Biochemist: A lysine sits beside a cluster of acidic residues on our target, a response regulator receiver protein from Rhodobacterales.

The target sequence is: MAGKSILLAEDEDGIATALDFLLRREGYRVQRVADGDTAWAALEETQPDLVVLDVMLPGRTGFDICQAIRRDPGLSGLRILMMTARGGEVERRKGLALGADAFLTKPFATADLLAQIRVLLGGEVDA

The starting minibinder, 90 residues long, is: SREEVEFKAFKYLEILAILYKIRMESLRNGDKEMAEVARKLMFEVVAQLKKFAKSVEDEEEARRLFLEYLRELLGEGVESKMKILEPFLN

Co-folded model of the target and the binder:
Amino acid sequence: MAGKSILLAEDEDGIATALDFLLRREGYRVQRVADGDTAWAALEETQPDLVVLDVMLPGRTGFDICQAIRRDPGLSGLRILMMTARGGEVERRKGLALGADAFLTKPFATADLLAQIRVLLGGEVDA
Amino acid sequence: SREEVEFKAFKYLEILAILYKIRMESLRNGDKEMAEVARKLMFEVVAQLKKFAKSVEDEEEARRLFLEYLRELLGEGVESKMKILEPFLN
Repeated sequence: MAGKSILLAEDEDGIATALDFLLRREGYRVQRVADGDTAWAALEETQPDLVVLDVMLPGRTGFDICQAIRRDPGLSGLRILMMTARGGEVERRKGLALGADAFLTKPFATADLLAQIRVLLGGEVDA
Repeated sequence: SREEVEFKAFKYLEILAILYKIRMESLRNGDKEMAEVARKLMFEVVAQLKKFAKSVEDEEEARRLFLEYLRELLGEGVESKMKILEPFLN
């Protein structure tokens, strides 16, 4: 779990800064991107263990990126945790149907975020 | 545009709600470092909200709408829990 790499795709600097601080303190290696096209380029270049992906990104949306990841066999091992500023069950079901591994609705507790990340990366480590 | 400005203001209110939850959780857990990080980021968001409120014809009504939305996101009494909002509530 510690030492795993996370791409944090979040366009709001305040949120990205807080999450970057939290995740690095937990021992993860973090790369931040602020738009969907940069996120896609970073995924291809660095192939992280997990992407934490905001739905509402400039450029390609989080849903578009999620779908693109699942269509790319080179990224088949990538875990996807999606976040949205406001989401009902419909948005959650859509994200999961597109292939996201987990979905969080903002505002969320940092403990919930960290627990989801541990589940997604712990399962990979054990398998 | 006017719609774009309103969208940005409500987006910042959602960001503020997230940072507030992070701060309160951090304080509950004795995590002073994370609580201070969240507080500084909240201050930056509040500064943006004050700029948006000053850019409209009825600043007082804008402030009331912002607080109403924060109550929707975080519950009643949020303004008494967020001392950082005191300059905004004048």

How do they meet?

Structural biologist: Every structure and outcome here is computed, not measured. Binder helix 1 runs from the target's acidic loop past that lysine, Lys106, to Thr110. Helix 2 covers the target helix bearing Phe21.

Biochemist: What does the binder mutant Ile22→Phe/Asp31→Gly/Leu41→Phe do?

Structural biologist: It scores below the start, which remains the running best. Originally, Ile22 rests on target Thr110, Asp31 pairs with target Arg25, and Leu41 covers target Gly14, Thr17 and Ala18. The mutant cannot be placed reliably, so crowding by the rings or a missing salt bridge are only possible causes.

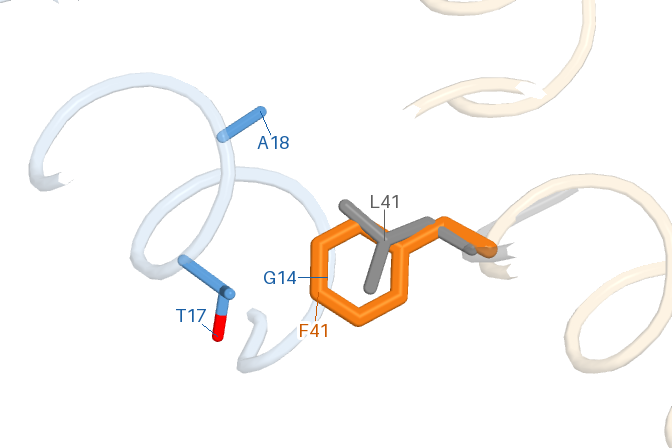
Leu41→Phe laid onto the earlier pose, with the old side chain gray, the new one orange, and target Gly14, Thr17 and Ala18 blue. These views use one predicted model apiece and draw its polar contacts as dashes; the description keeps to bonds found in a majority of the models.

Biochemist: What about Ile18→Gln?

Structural biologist: The predicted effect is positive, and the edit is kept. Isoleucine lies against target Ile15, Lys106 and Pro107. Glutamine contacts Ile15, Pro107 and Phe108, and its amide hydrogen-bonds to the Phe108 backbone, which probably helps. Binder Glu33 also gains a salt bridge to target Arg25.

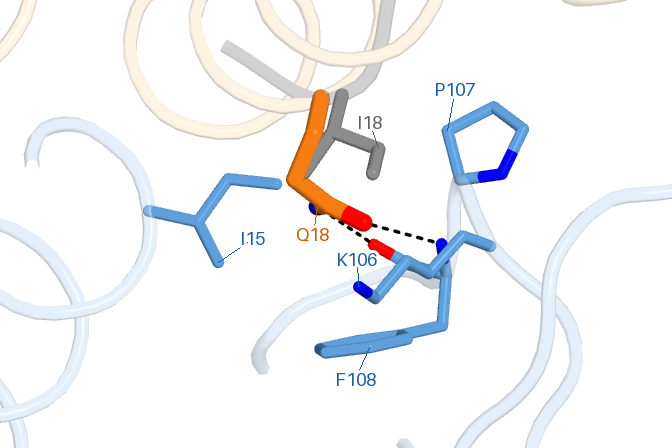
Ile18→Gln with target Ile15, Lys106, Pro107 and Phe108.

Biochemist: And Ala17→Val?

Structural biologist: That scores below the running best and is dropped. Alanine grazes target Pro107, whereas valine finds no lasting partner. The binder shifts, perhaps to accommodate the branched side chain. Its Lys21 and Glu25 lose backbone hydrogen bonds to target Pro107 and Ala111, respectively.

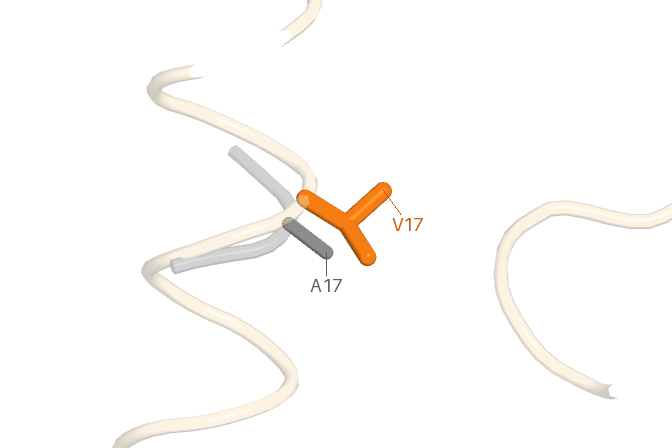
Ala17→Val, with the old binder laid onto the new pose.

Biochemist: How does the binder's Ile15→Gly fare?

Structural biologist: It scores far above the running best and replaces it. Isoleucine presses against target Glu12 and Ile15, which glycine hardly reaches. Binder Lys11 gives up target Glu12 and now pairs with Glu10 and Asp11, while binder Phe7 gains target Met56. Removing bulk may let the helix settle into these contacts.

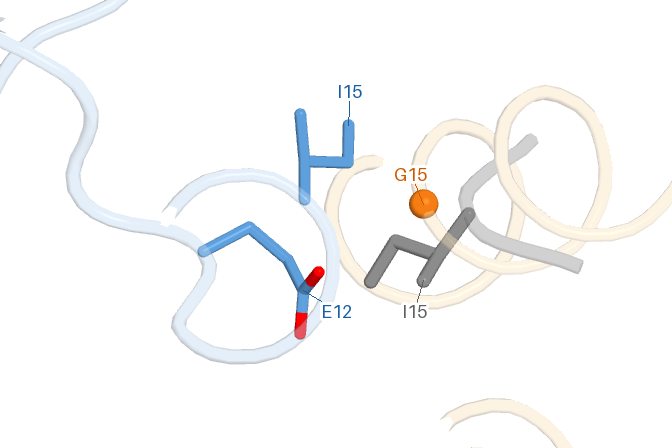
Binder Ile15→Gly with target Glu12 and Ile15.

Biochemist: What happens with Phe7→Glu?

Structural biologist: The prediction is about level, so Phe7 stays. Glutamate loses the ring's contact with target Met56, and binder Lys11 also stops packing there. Those contacts appear dispensable in this design.

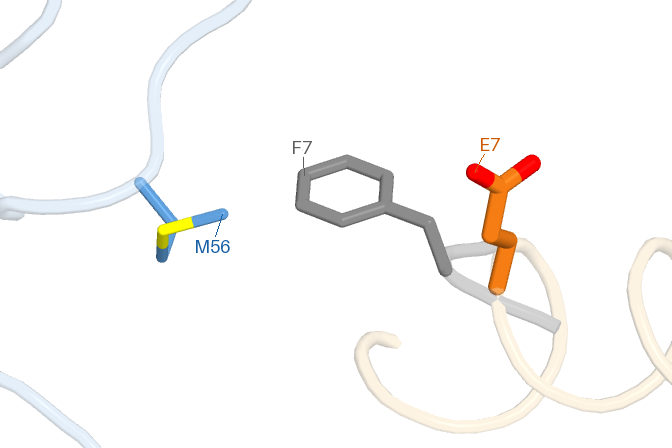
Phe7→Glu with target Met56.

Biochemist: And Tyr12→Phe?

Structural biologist: The predicted effect is neutral, and tyrosine is retained. Either ring only brushes target Glu12, suggesting that the hydroxyl contributes little.

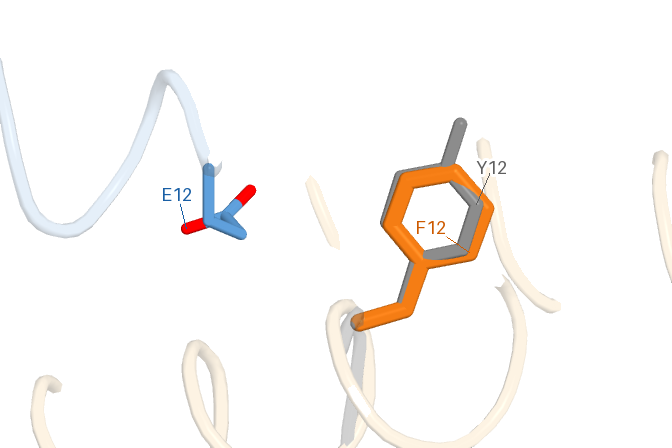
Tyr12→Phe with target Glu12.

Biochemist: What about Lys21→Glu/Tyr69→Phe?

Structural biologist: This mutant roughly ties with the running best and is set aside. Lys21 spans target Pro107, Phe108 and Ala109, while the shorter glutamate keeps only Pro107. Position 69 goes from no stable contact to skimming target Arg86, and binder Phe10 gains target Met56, Ala85 and Arg86. Gains and losses may cancel.

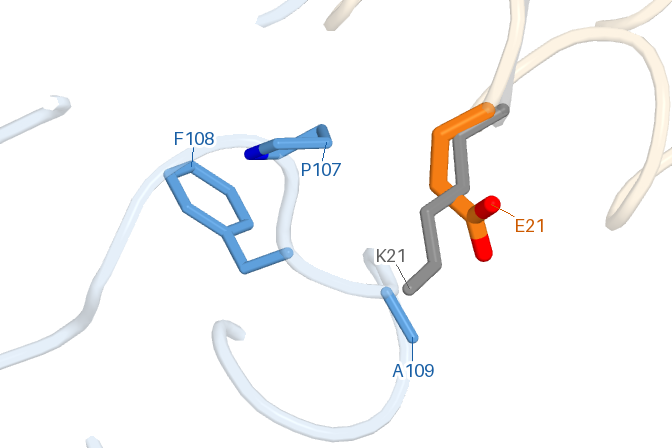
Lys21→Glu with target Pro107, Phe108 and Ala109.

Biochemist: And Leu13→Ala/Lys21→Glu?

Structural biologist: The predicted effect is positive, and both edits carry forward. Glu21 again keeps only target Pro107, and neither residue at binder position 13 holds a target contact. Binder Phe7 gains target Pro58, and Phe10 gains target Met56 and Ala85. Comparison with the previous mutant hints at an indirect role for Ala13, but neither edit appears alone.

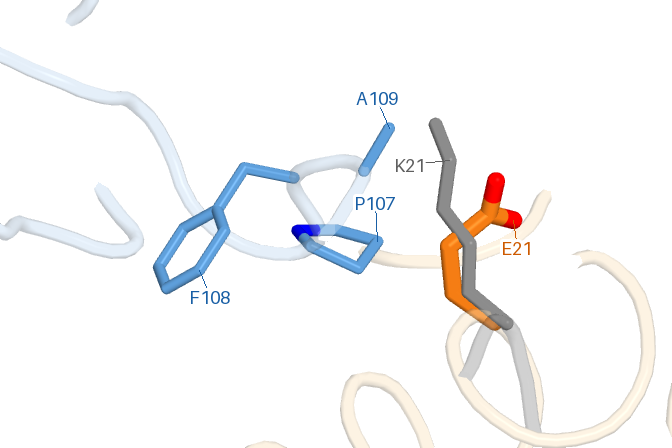
Lys21→Glu beside target Pro107, Phe108 and Ala109.

Biochemist: What does Gln48→Arg do?

Structural biologist: It scores about the same and is not adopted. Glutamine has no steady partner, while arginine forms a salt bridge with target Glu12. Such a pair may barely repay the cost of displacing water and ordering a flexible side chain.

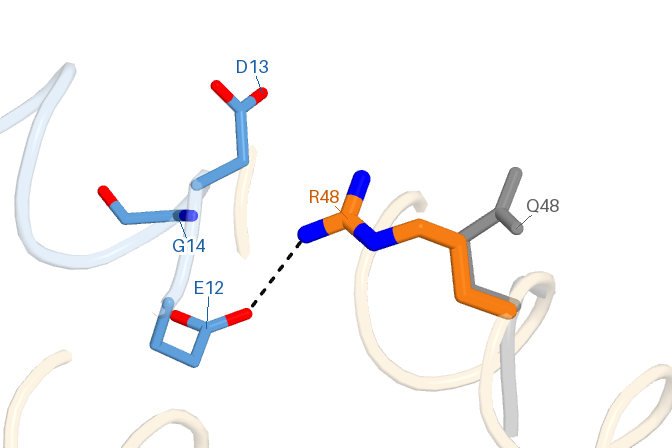
Gln48→Arg with target Glu12, Asp13 and Gly14.

Biochemist: How about Phe7→Leu/Glu14→Phe?

Structural biologist: The predicted effect is negative, so neither is kept. Binder Glu14 lies near the like charges of target Glu10 and Asp54, but forms a salt bridge with Lys106. Phenylalanine still touches target Ala85 and Lys106 without that pairing. Leu7 scarcely reaches target Met56, where Phe7 covers both Met56 and Pro58, and binder Lys11 loses its bridge to target Glu10. The lost charge pairs plausibly matter, though either edit could be responsible.

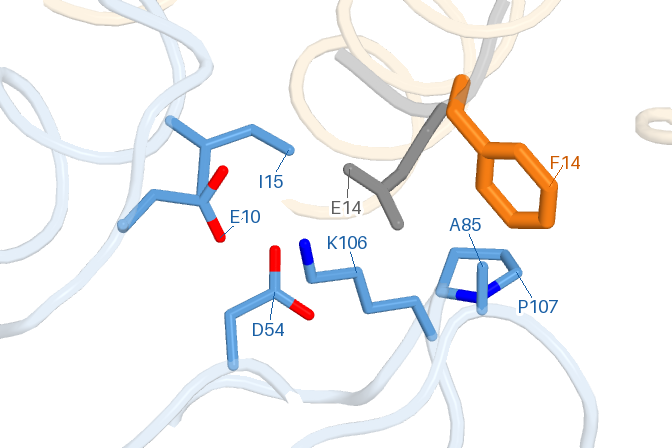
Glu14→Phe with target Glu10, Ile15, Asp54, Ala85, Lys106 and Pro107.

Biochemist: What comes of Glu21→His/Ser26→Ala/Ser80→Glu?

Structural biologist: It scores above the running best, and all three edits stay. Histidine rests on target Pro107 as glutamate does, and binder positions 26 and 80 have no lasting target contact before or after. Binder Glu44 no longer sits near the like charge of target Asp13, while binder Leu73 leaves target Ala85. These contacts do not clearly explain the gain.

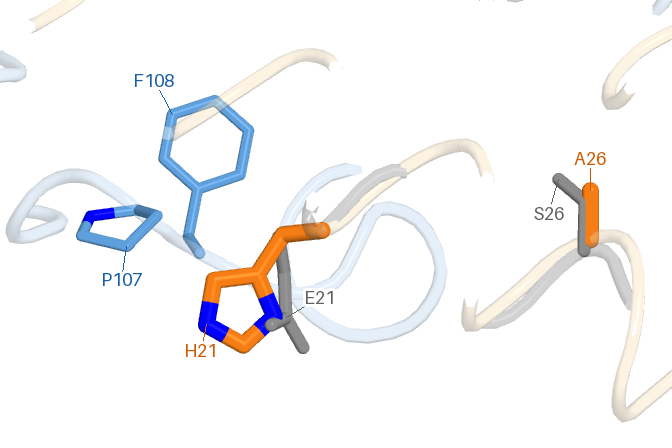
Glu21→His/Ser26→Ala with target Pro107 and Phe108.

Biochemist: And Leu19→Tyr?

Structural biologist: This one scores below the running best, so leucine remains. Leucine sits against target Gly14. Tyrosine keeps that contact and adds hydrogen bonds to target Glu12 and the Ile15 backbone. However, binder Lys11 loses its packing and backbone hydrogen bond with target Met56, and binder Leu41 trades target Thr17 for Gly14. The larger ring may gain its bonds at the expense of others.

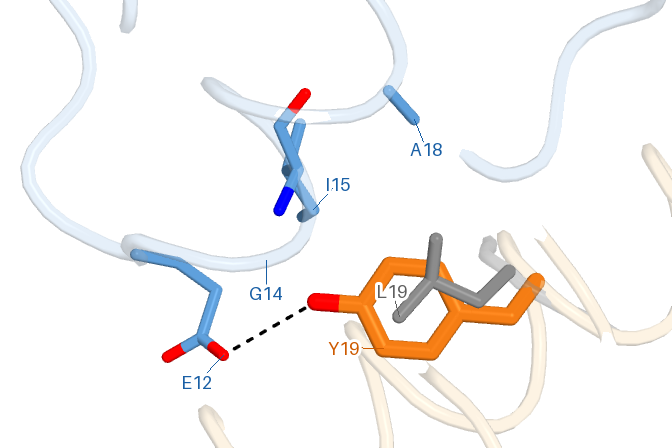
Leu19→Tyr with target Glu12, Gly14, Ile15 and Ala18.

Biochemist: What about Phe10→His?

Structural biologist: The predicted effect is negligible, and Phe10 stays. Phenylalanine lies against target Met56, Ala85 and Arg86, all of which histidine touches only lightly. Close packing there seems not to be essential.

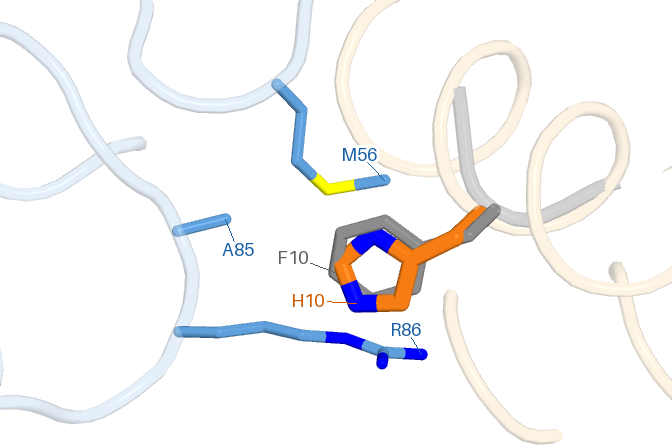
Phe10→His with target Met56, Ala85 and Arg86.

Biochemist: How does Val45→Asn compare?

Structural biologist: It scores about level, leaving the running best unchanged. Valine grazes target Glu12 and Gly14, while asparagine hydrogen-bonds to Glu12. That bond may simply replace one with water.

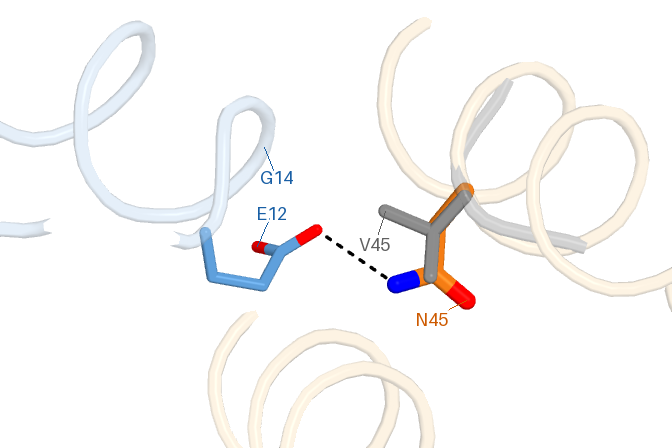
Val45→Asn with target Glu12 and Gly14.

Biochemist: And Phe10→Ile/Glu25→Tyr?

Structural biologist: The predicted effect is strongly negative, and both are discarded. Binder Glu25 hydrogen-bonds to the backbone of target Thr110 and Ala111 and to the Thr110 side chain. A carboxylate suits this spot, where a helix begins and exposes its amide groups. Tyrosine touches both residues but makes none of those bonds. Ile10 retains only a faint contact with target Arg86, and binder Lys11 loses target Met56. Since position 10 tolerates histidine, losing Glu25 is the likelier cause, though isoleucine could also contribute.

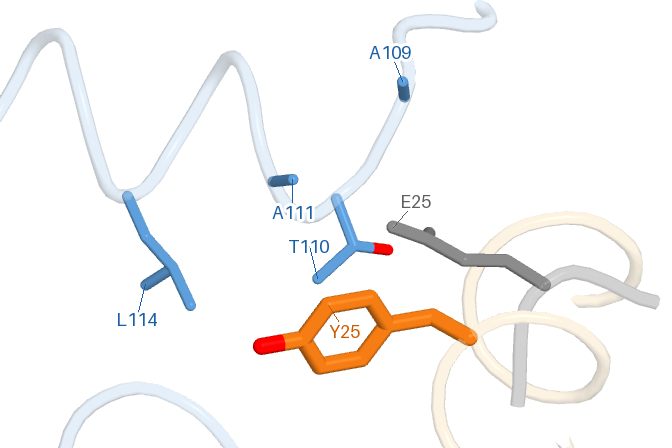
Glu25→Tyr with target Ala109, Thr110, Ala111 and Leu114.

Biochemist: What does Ile22→Val/Val37→Met/Leu41→His do?

Structural biologist: It scores below the running best and is not carried forward. Val22 keeps target Thr110, and Met37 adds target Thr17 to its Phe21 contact. His41 keeps target Thr17 but exchanges Ala18 for Gly14, and binder Met34 also loses Ala18. Poorer nonpolar cover of that alanine may be the cost, but the edits cannot be separated.

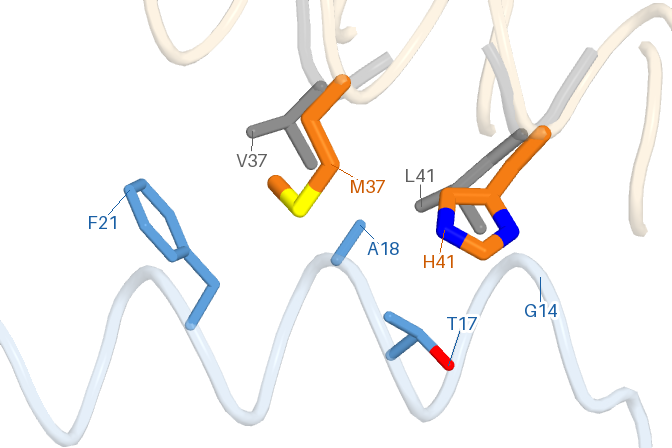
Val37→Met/Leu41→His with target Gly14, Thr17, Ala18 and Phe21.

Biochemist: Which design is best overall?

Structural biologist: The one carrying Leu13→Ala/Ile15→Gly/Ile18→Gln/Lys21→His/Ser26→Ala/Ser80→Glu. It scores far above the start, and its interface is confidently predicted.

Its sequence is: SREEVEFKAFKYAEGLAQLYHIRMEALRNGDKEMAEVARKLMFEVVAQLKKFAKSVEDEEEARRLFLEYLRELLGEGVEEKMKILEPFLN

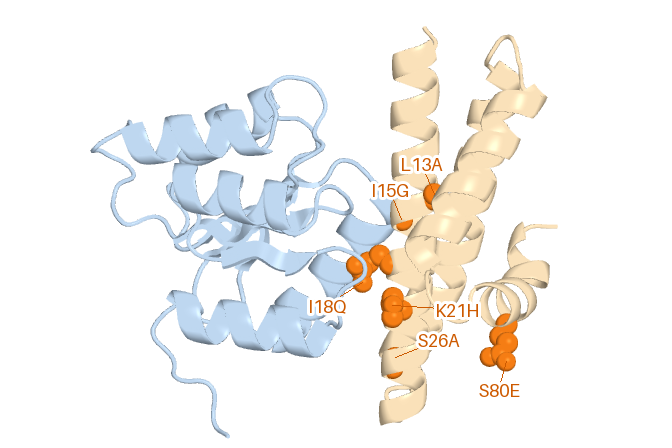
The whole final complex, with the target pale blue, the binder pale orange, and side chains that differ from the start as orange spheres.

Biochemist: So what does this target want from a binder?

Structural biologist: On binder helix 1, the predictions favor minimal bulk at position 15 and a glutamine at 18 that reaches the target's Phe108 backbone, each supported by a single edit. They also favor Lys11 at the target's acidic cluster, Glu14 against target Lys106, and Glu25 capping the helix at target Thr110, though that evidence is less direct. Binder Phe7 and Phe10 cover target Met56, but each tolerates a polar replacement.

On helix 2, the favored design lays nonpolar Met34, Val37 and Leu41 over the target's Ala18 and Phe21 patch, with binder Asp31 and Glu33 pairing with target Arg25. Extra polar bonds to target Glu12 bring no predicted gain. The predictions argue against added bulk at binder positions 17 and 19, and against combinations that put aromatic rings in place of Glu14, Glu25 or Leu41.